# Editing a minibinder against an ATPase V1 subunit H domain protein

The target was the ATPase V1 complex subunit H C-terminal domain-containing protein from Stramenopiles.

Target sequence: MTRWEVYKNEVESGHLQWGSTHTEAFFKENARMIEGSDGDFHLLKVLIALLSNHDEEVAAVACYDIGEFVRHYPNGRAIAKRLGAKDVVMPLIEHENVELQRHALQCVSKIMVNNWEYVK

Starting binder sequence: SADERELSALANILKLLIKVENGVPGKKELLDEAFEYFKIYAPAKFGPDAGFTDAILREHLLDFADFVIN

All structures and binding effects described here were computed, not measured.

## Tyr41Phe and Phe67Trp

The first mutant combined Tyr41Phe in helix 2 with Phe67Trp in helix 3, and the modelled interface improved. Binder position 41 traded a hydrogen bond to target Ser109 for nonpolar contact with Met112. At position 67, the larger indole ring still touched target Lys86, Ile111 and Met112 and also reached Lys81, Val108 and Val113. Both edits plausibly buried more hydrophobic surface, though neither could be credited alone. This mutant became the parent sequence.

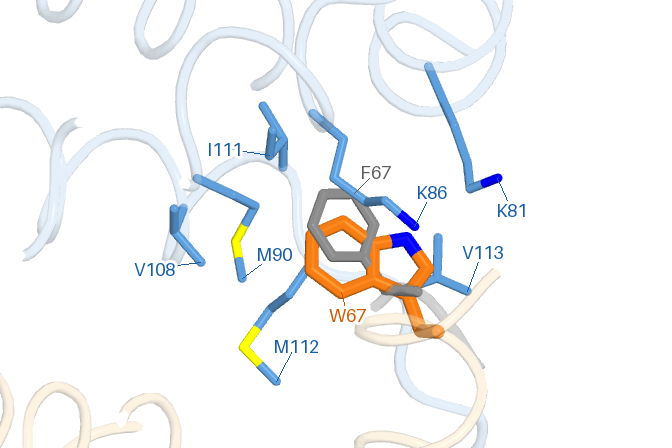
Phe67Trp, with the old side chain in gray, the new one in orange, and target residues including Lys81, Lys86, Ile111 and Met112 in blue. Here and below, any dashes link polar atoms that lie close in one sampled model; the text goes by what most predictions agree on, which may be fewer bonds.

## Trp67Met

With Trp67Met, predicted affinity was far lower. Methionine kept the backbone hydrogen bond to target Lys86, but its side chain rested only against Met112, and the binder shifted. A slim, flexible chain apparently could not cover the surface that the broad indole had spanned. The parent sequence kept Trp67.

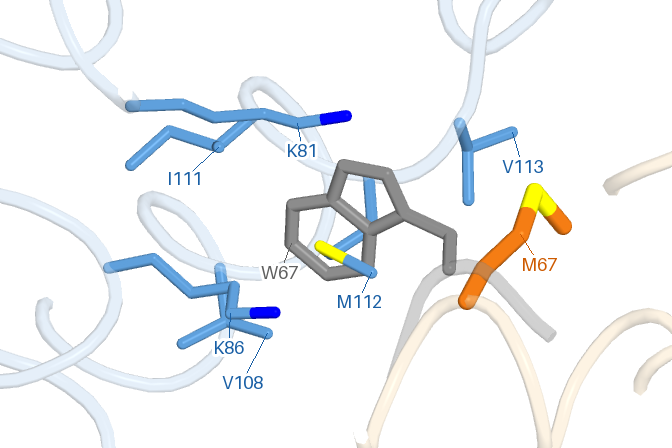
Trp67Met among target Lys81, Lys86, Val108, Ile111, Met112 and Val113.

## Ala11Tyr

Ala11Tyr, in helix 1, greatly improved the modelled interface. Alanine had reached only target Leu105, whereas tyrosine also lay against Ile93 and Glu94 and formed a hydrogen bond to Glu94. Tyrosine probably suited this mixed patch because its ring could cover the aliphatic side chains while its hydroxyl met the carboxylate. Nearby, binder Leu10 and Leu14 gained contact with target Val108. The edit joined the parent sequence.

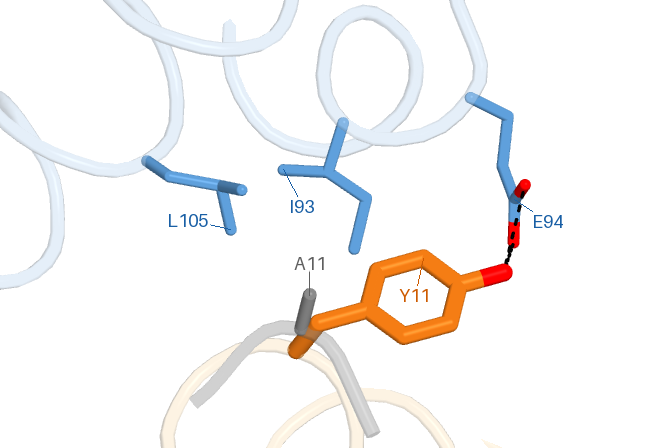
Ala11Tyr beside target Ile93, Glu94 and Leu105.

## Phe41Met and His60Asp

When Phe41Met in helix 2 was paired with His60Asp in helix 3, the modelled interface deteriorated sharply. In the parent sequence, Phe41 had touched target Met112, Val113 and Trp116, while His60 had both leaned on Trp116 and hydrogen-bonded to it. Neither replacement held a lasting contact, and the binder moved. Removing rings from around target Trp116 was a likely cause, but the share of each edit remained unknown. Both were discarded.

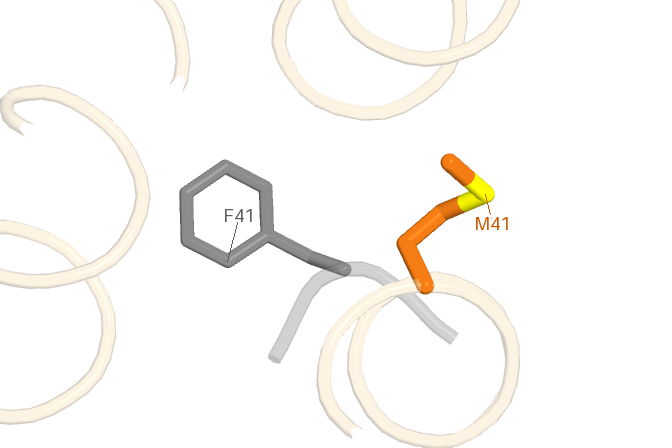
Phe41Met, with the old binder overlaid on the new pose and no target residue near enough to draw.

## Phe38Thr

Predicted affinity was higher after Phe38Thr in helix 2. The phenylalanine had rested against target Met112 and Trp116, which threonine only grazed, so the local contacts did not explain the gain. Elsewhere, binder Phe41 gained contact with target Ser109 and binder Phe52 with target Glu117, while some other contacts lapsed. Removing a bulky ring may have let its neighbours settle differently. Thr38 was carried into the parent sequence.

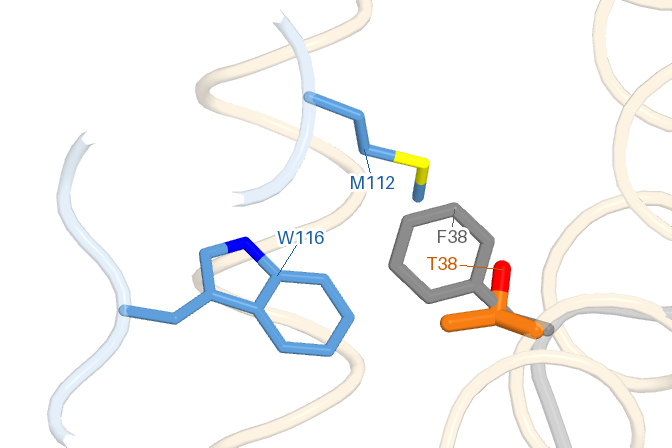
Phe38Thr next to target Met112 and Trp116.

## Phe46Pro

The Phe46Pro mutant, altered in helix 2, had much lower predicted affinity. Binder Phe46 had nestled among target Val113, Trp116 and Tyr118, with a backbone hydrogen bond to Tyr118. Proline maintained none of this, and the binder changed position. Besides lacking an aromatic ring, proline has no backbone NH and may have distorted the helix. The edit was dropped.

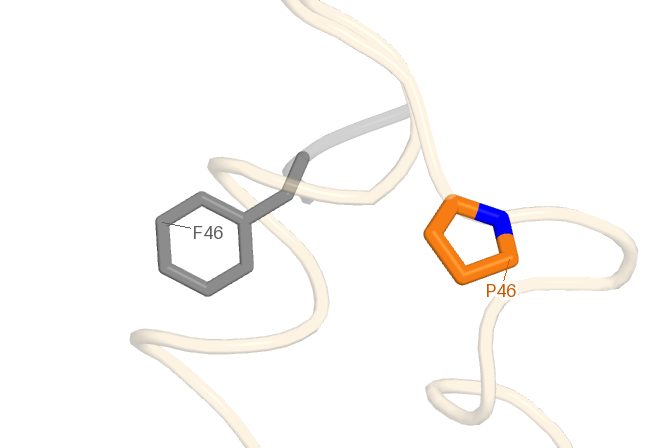
Phe46Pro, with the old binder superimposed on the new pose and no target residue within drawing range.

## His60Val

His60Val, in helix 3, made the modelled interface deteriorate. Histidine had lain against target Trp116, whereas valine met Tyr118 in a shifted pose. New contacts formed with target Asn115 and Val119, but binder Phe41 lost its hold on target Ser109 and Met112. A short, branched side chain seemed a poor substitute for a flat ring beside the target's indole. His60 stayed in the parent sequence.

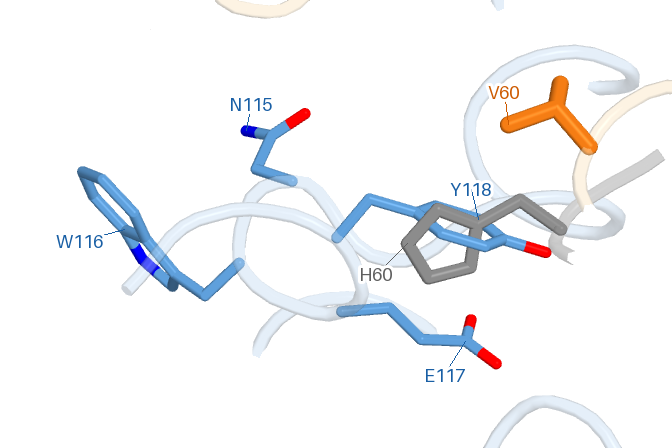
His60Val with target Asn115, Trp116, Glu117 and Tyr118.

## Lys15Met

Lys15Met, in helix 1, left predicted affinity about the same. Lysine's salt bridge to target Glu94 gave way to methionine's nonpolar contact with Ile93 and Glu94, while binder Tyr11 lost touch with target Ile93. The added packing may have roughly repaid the lost charge pair. The parent sequence retained Lys15.

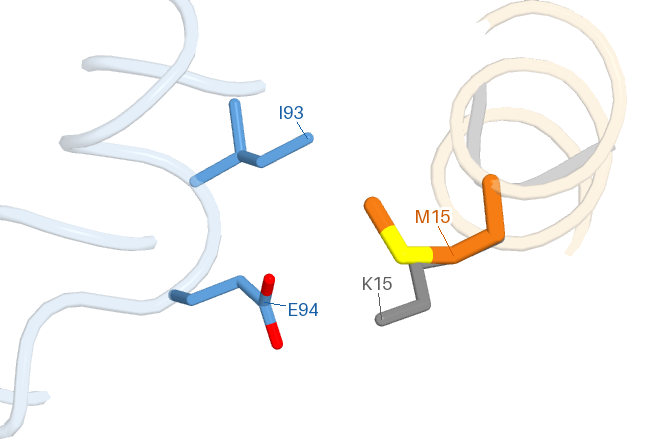
Lys15Met alongside target Ile93 and Glu94.

## Phe46Asn

The modelled interface deteriorated severely with Phe46Asn. The small polar amide kept none of the ring's contacts with target Val113, Trp116 and Tyr118, and binder Glu6 and Lys45 lost their hydrogen bonds to target Ser109. Because asparagine has a backbone NH, this result suggested that the missing ring, more than proline's unusual backbone, was the shared problem at position 46. The edit was not kept.

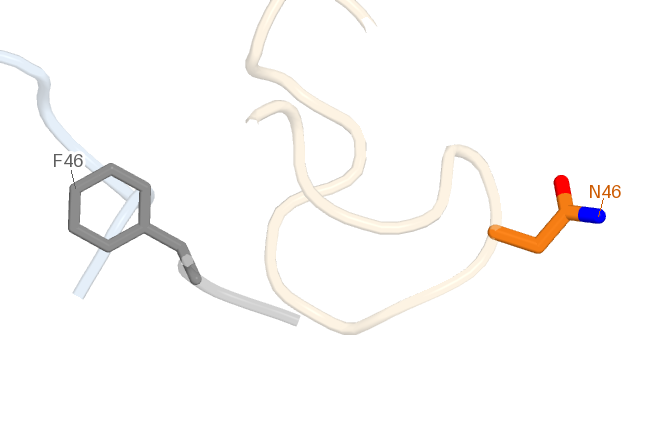
Phe46Asn, with the old binder placed on the new pose and the target too distant to draw.

## Ile18Gln and His60Arg

Together, Ile18Gln in helix 1 and His60Arg in helix 3 lowered predicted affinity. Glutamine reached target Met90, where Ile18 of the parent sequence had made no persistent contact, and arginine touched target Trp116 as histidine had. The losses lay elsewhere: binder Glu6, Leu7 and Phe41 parted from target Ser109, Arg102 and Trp116, respectively. Contacts at the edited sites did not account for the decline, and neither edit could be singled out. Both were set aside.

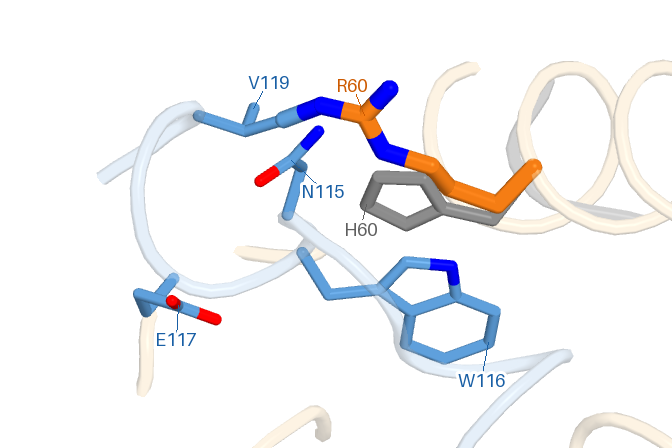
His60Arg near target Asn115, Trp116, Glu117 and Val119.

## Phe52Arg

Phe52Arg, in the loop between binder helices 2 and 3, gave far lower predicted affinity. Phenylalanine had covered part of target Trp116 and Glu117, but arginine found no stable partner. Binder Glu6 and Lys45 also lost their hydrogen bonds to target Ser109. The loop's ring probably helped enclose the target's tryptophan, a role ill suited to a charged group that favors water. Phe52 remained.

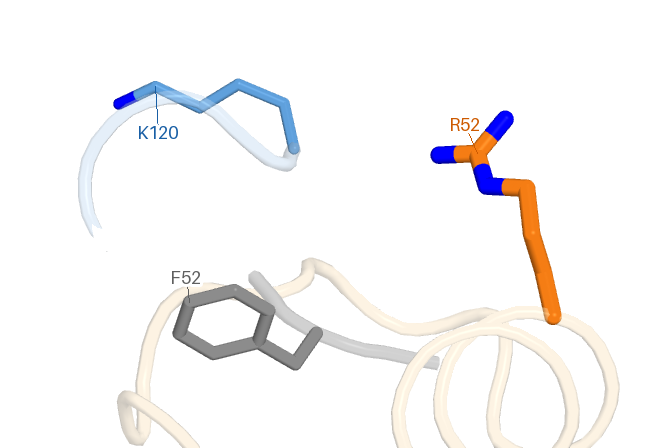
Phe52Arg and target Lys120, with the old binder overlaid on the new pose.

## Lys45Arg

The modelled interface was essentially unchanged by Lys45Arg in helix 2. Like lysine, arginine donated a hydrogen bond to target Ser109 and lay along Val113. Both have a nonpolar stalk ending in a charged donor, which likely made them interchangeable here. The parent sequence kept lysine.

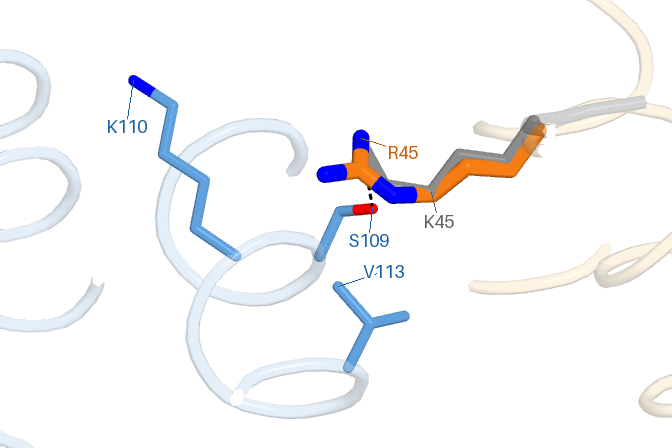
Lys45Arg beside target Ser109, Lys110 and Val113.

## Leu7Ile

Predicted affinity held about level with Leu7Ile in helix 1. Isoleucine preserved contact with target Leu105 and Gln106 but no longer reached Arg102. An aliphatic side chain of the same size appeared sufficient despite its different branching, and the Arg102 contact seemed to matter little. The edit was not adopted.

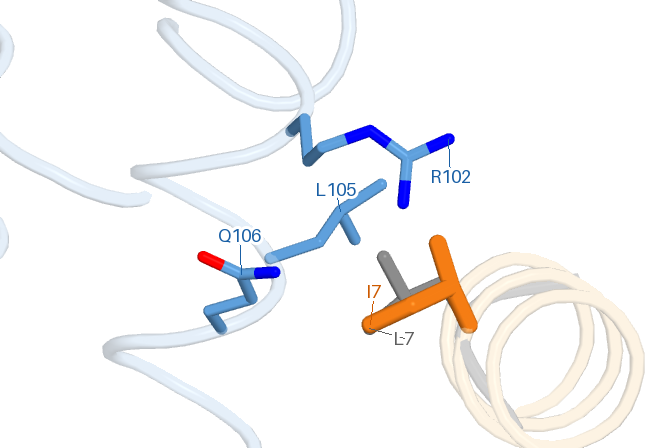
Leu7Ile with target Arg102, Leu105 and Gln106.

## Gly47Ile

With Gly47Ile, in the loop after binder helix 2, the modelled interface deteriorated. Neither residue engaged the target consistently, so the effect was presumably indirect. Binder Lys45 came away from target Ser109 and Val113, and binder Glu6 also lost its bond to Ser109. Glycine allows backbone angles that are difficult for isoleucine, and the turn may have needed that freedom. The parent sequence retained Gly47.

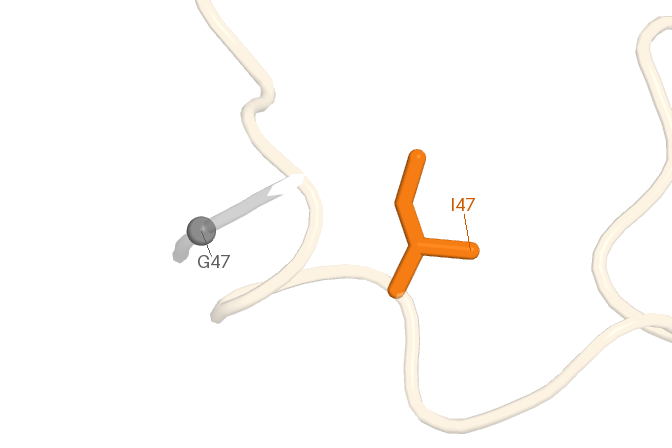
Gly47Ile, with the old binder superimposed on the new pose and no target residue close enough to show.

## Phe46Lys

For the Phe46Lys mutant, predicted affinity was far lower. The binder could not be placed reliably on the target, so no contacts could be assigned to lysine. As with proline and asparagine, the likely cost was removing the ring that had fitted among target Val113, Trp116 and Tyr118. Phe46 stayed in the parent sequence.

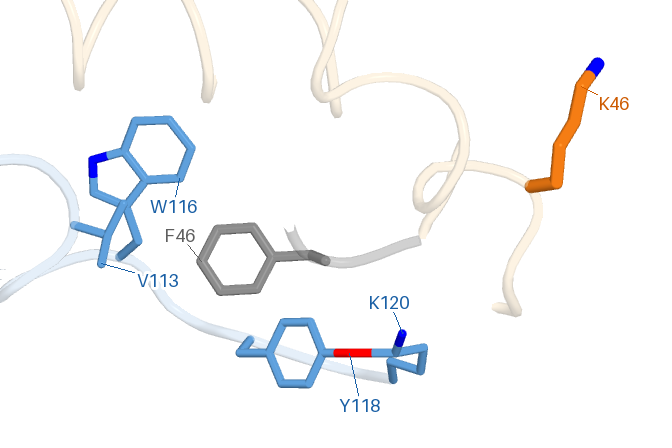
Phe46Lys, with the mutant laid onto the pose of the parent sequence near target Val113, Trp116, Tyr118 and Lys120.

## His60Tyr

His60Tyr made little difference to predicted affinity. Tyrosine stayed against target Trp116 and added a hydrogen bond to the backbone of Glu117, while binder Phe52 lost contact with that glutamate. Set beside the valine mutant, this suggested a preference for an aromatic ring at position 60. The aspartate and arginine mutants agreed, although each had carried a second edit. His60 was retained.

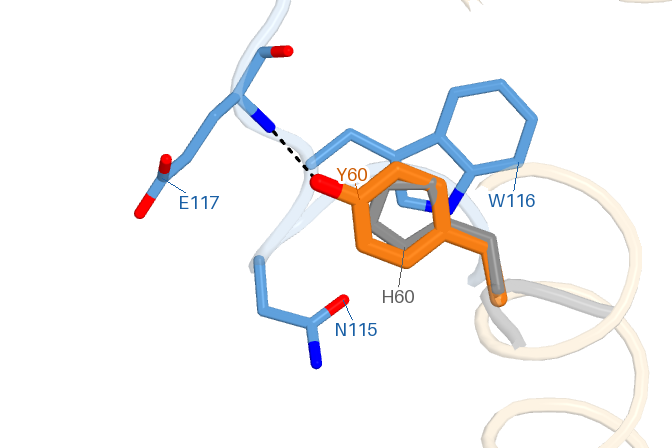
His60Tyr next to target Asn115, Trp116 and Glu117.

## Asp66Tyr

After Asp66Tyr in helix 3, the modelled interface was much as before. Aspartate had only brushed target Lys81, and tyrosine formed no lasting contact. The position apparently lay at the rim of the site, where a large ring had nothing to cover. The parent sequence was left as it stood.

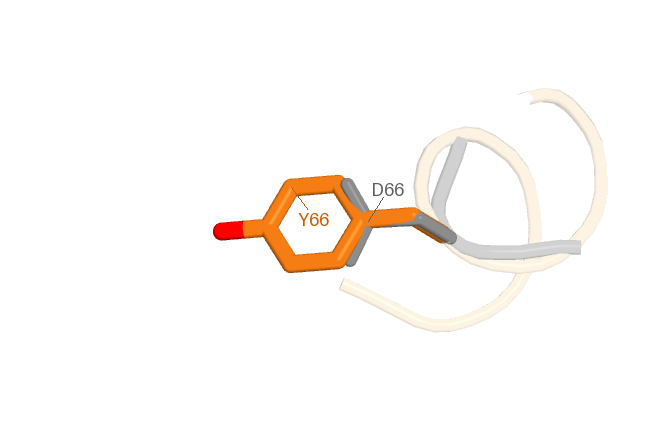
Asp66Tyr, with no target residue near enough to appear.

## The final design and what the predictions favor

The best design overall carried Ala11Tyr, Phe38Thr, Tyr41Phe and Phe67Trp. Its predicted affinity was far higher than that of the starting binder, and its interface was modelled with confidence.

Final binder sequence: SADERELSALYNILKLLIKVENGVPGKKELLDEAFEYTKIFAPAKFGPDAGFTDAILREHLLDFADWVIN

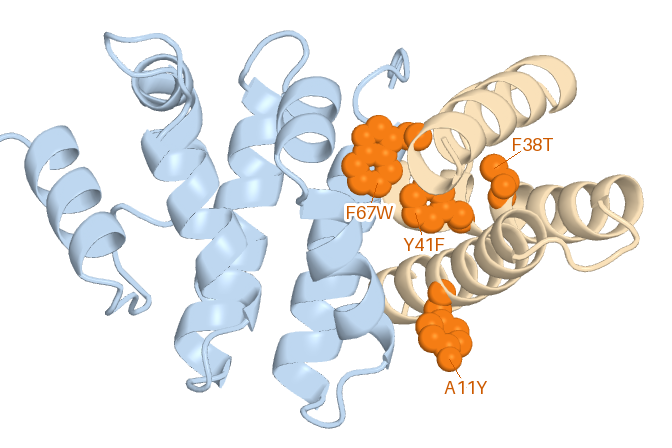
The whole final complex, with the target in pale blue, the binder in pale orange and the side chains that differ from the start as orange spheres.

Along the target's helices, the predictions favored large rings at binder positions 11 and 67. Tyr11 covered target Ile93 and Leu105 while bonding to Glu94, and Trp67 lay against target Arg77, Lys81, Lys86 and Ile111 in the final model. Binder Leu7, Leu10, Leu14 and Phe64 supplied further hydrophobic contact. Binder Lys15, Glu21 and Asp63 formed salt bridges with target Glu94, Lys86 and Arg77, respectively, and binder Glu6 and Lys45 hydrogen-bonded to target Ser109.

Around target Trp116, the predictions favored an aromatic enclosure: phenylalanine at binder positions 46 and 52, histidine or tyrosine at 60, and probably phenylalanine at 41, which was only edited in pairs. More bulk did not always help, since threonine was preferred to phenylalanine at 38. Isoleucine at 7, methionine at 15, arginine at 45 and tyrosine at 66 were tolerated without gain. The predictions argued against exchanging the rings at 46, 52, 60 or 67 for nonaromatic side chains, and against putting a bulky, branched residue in place of binder Gly47.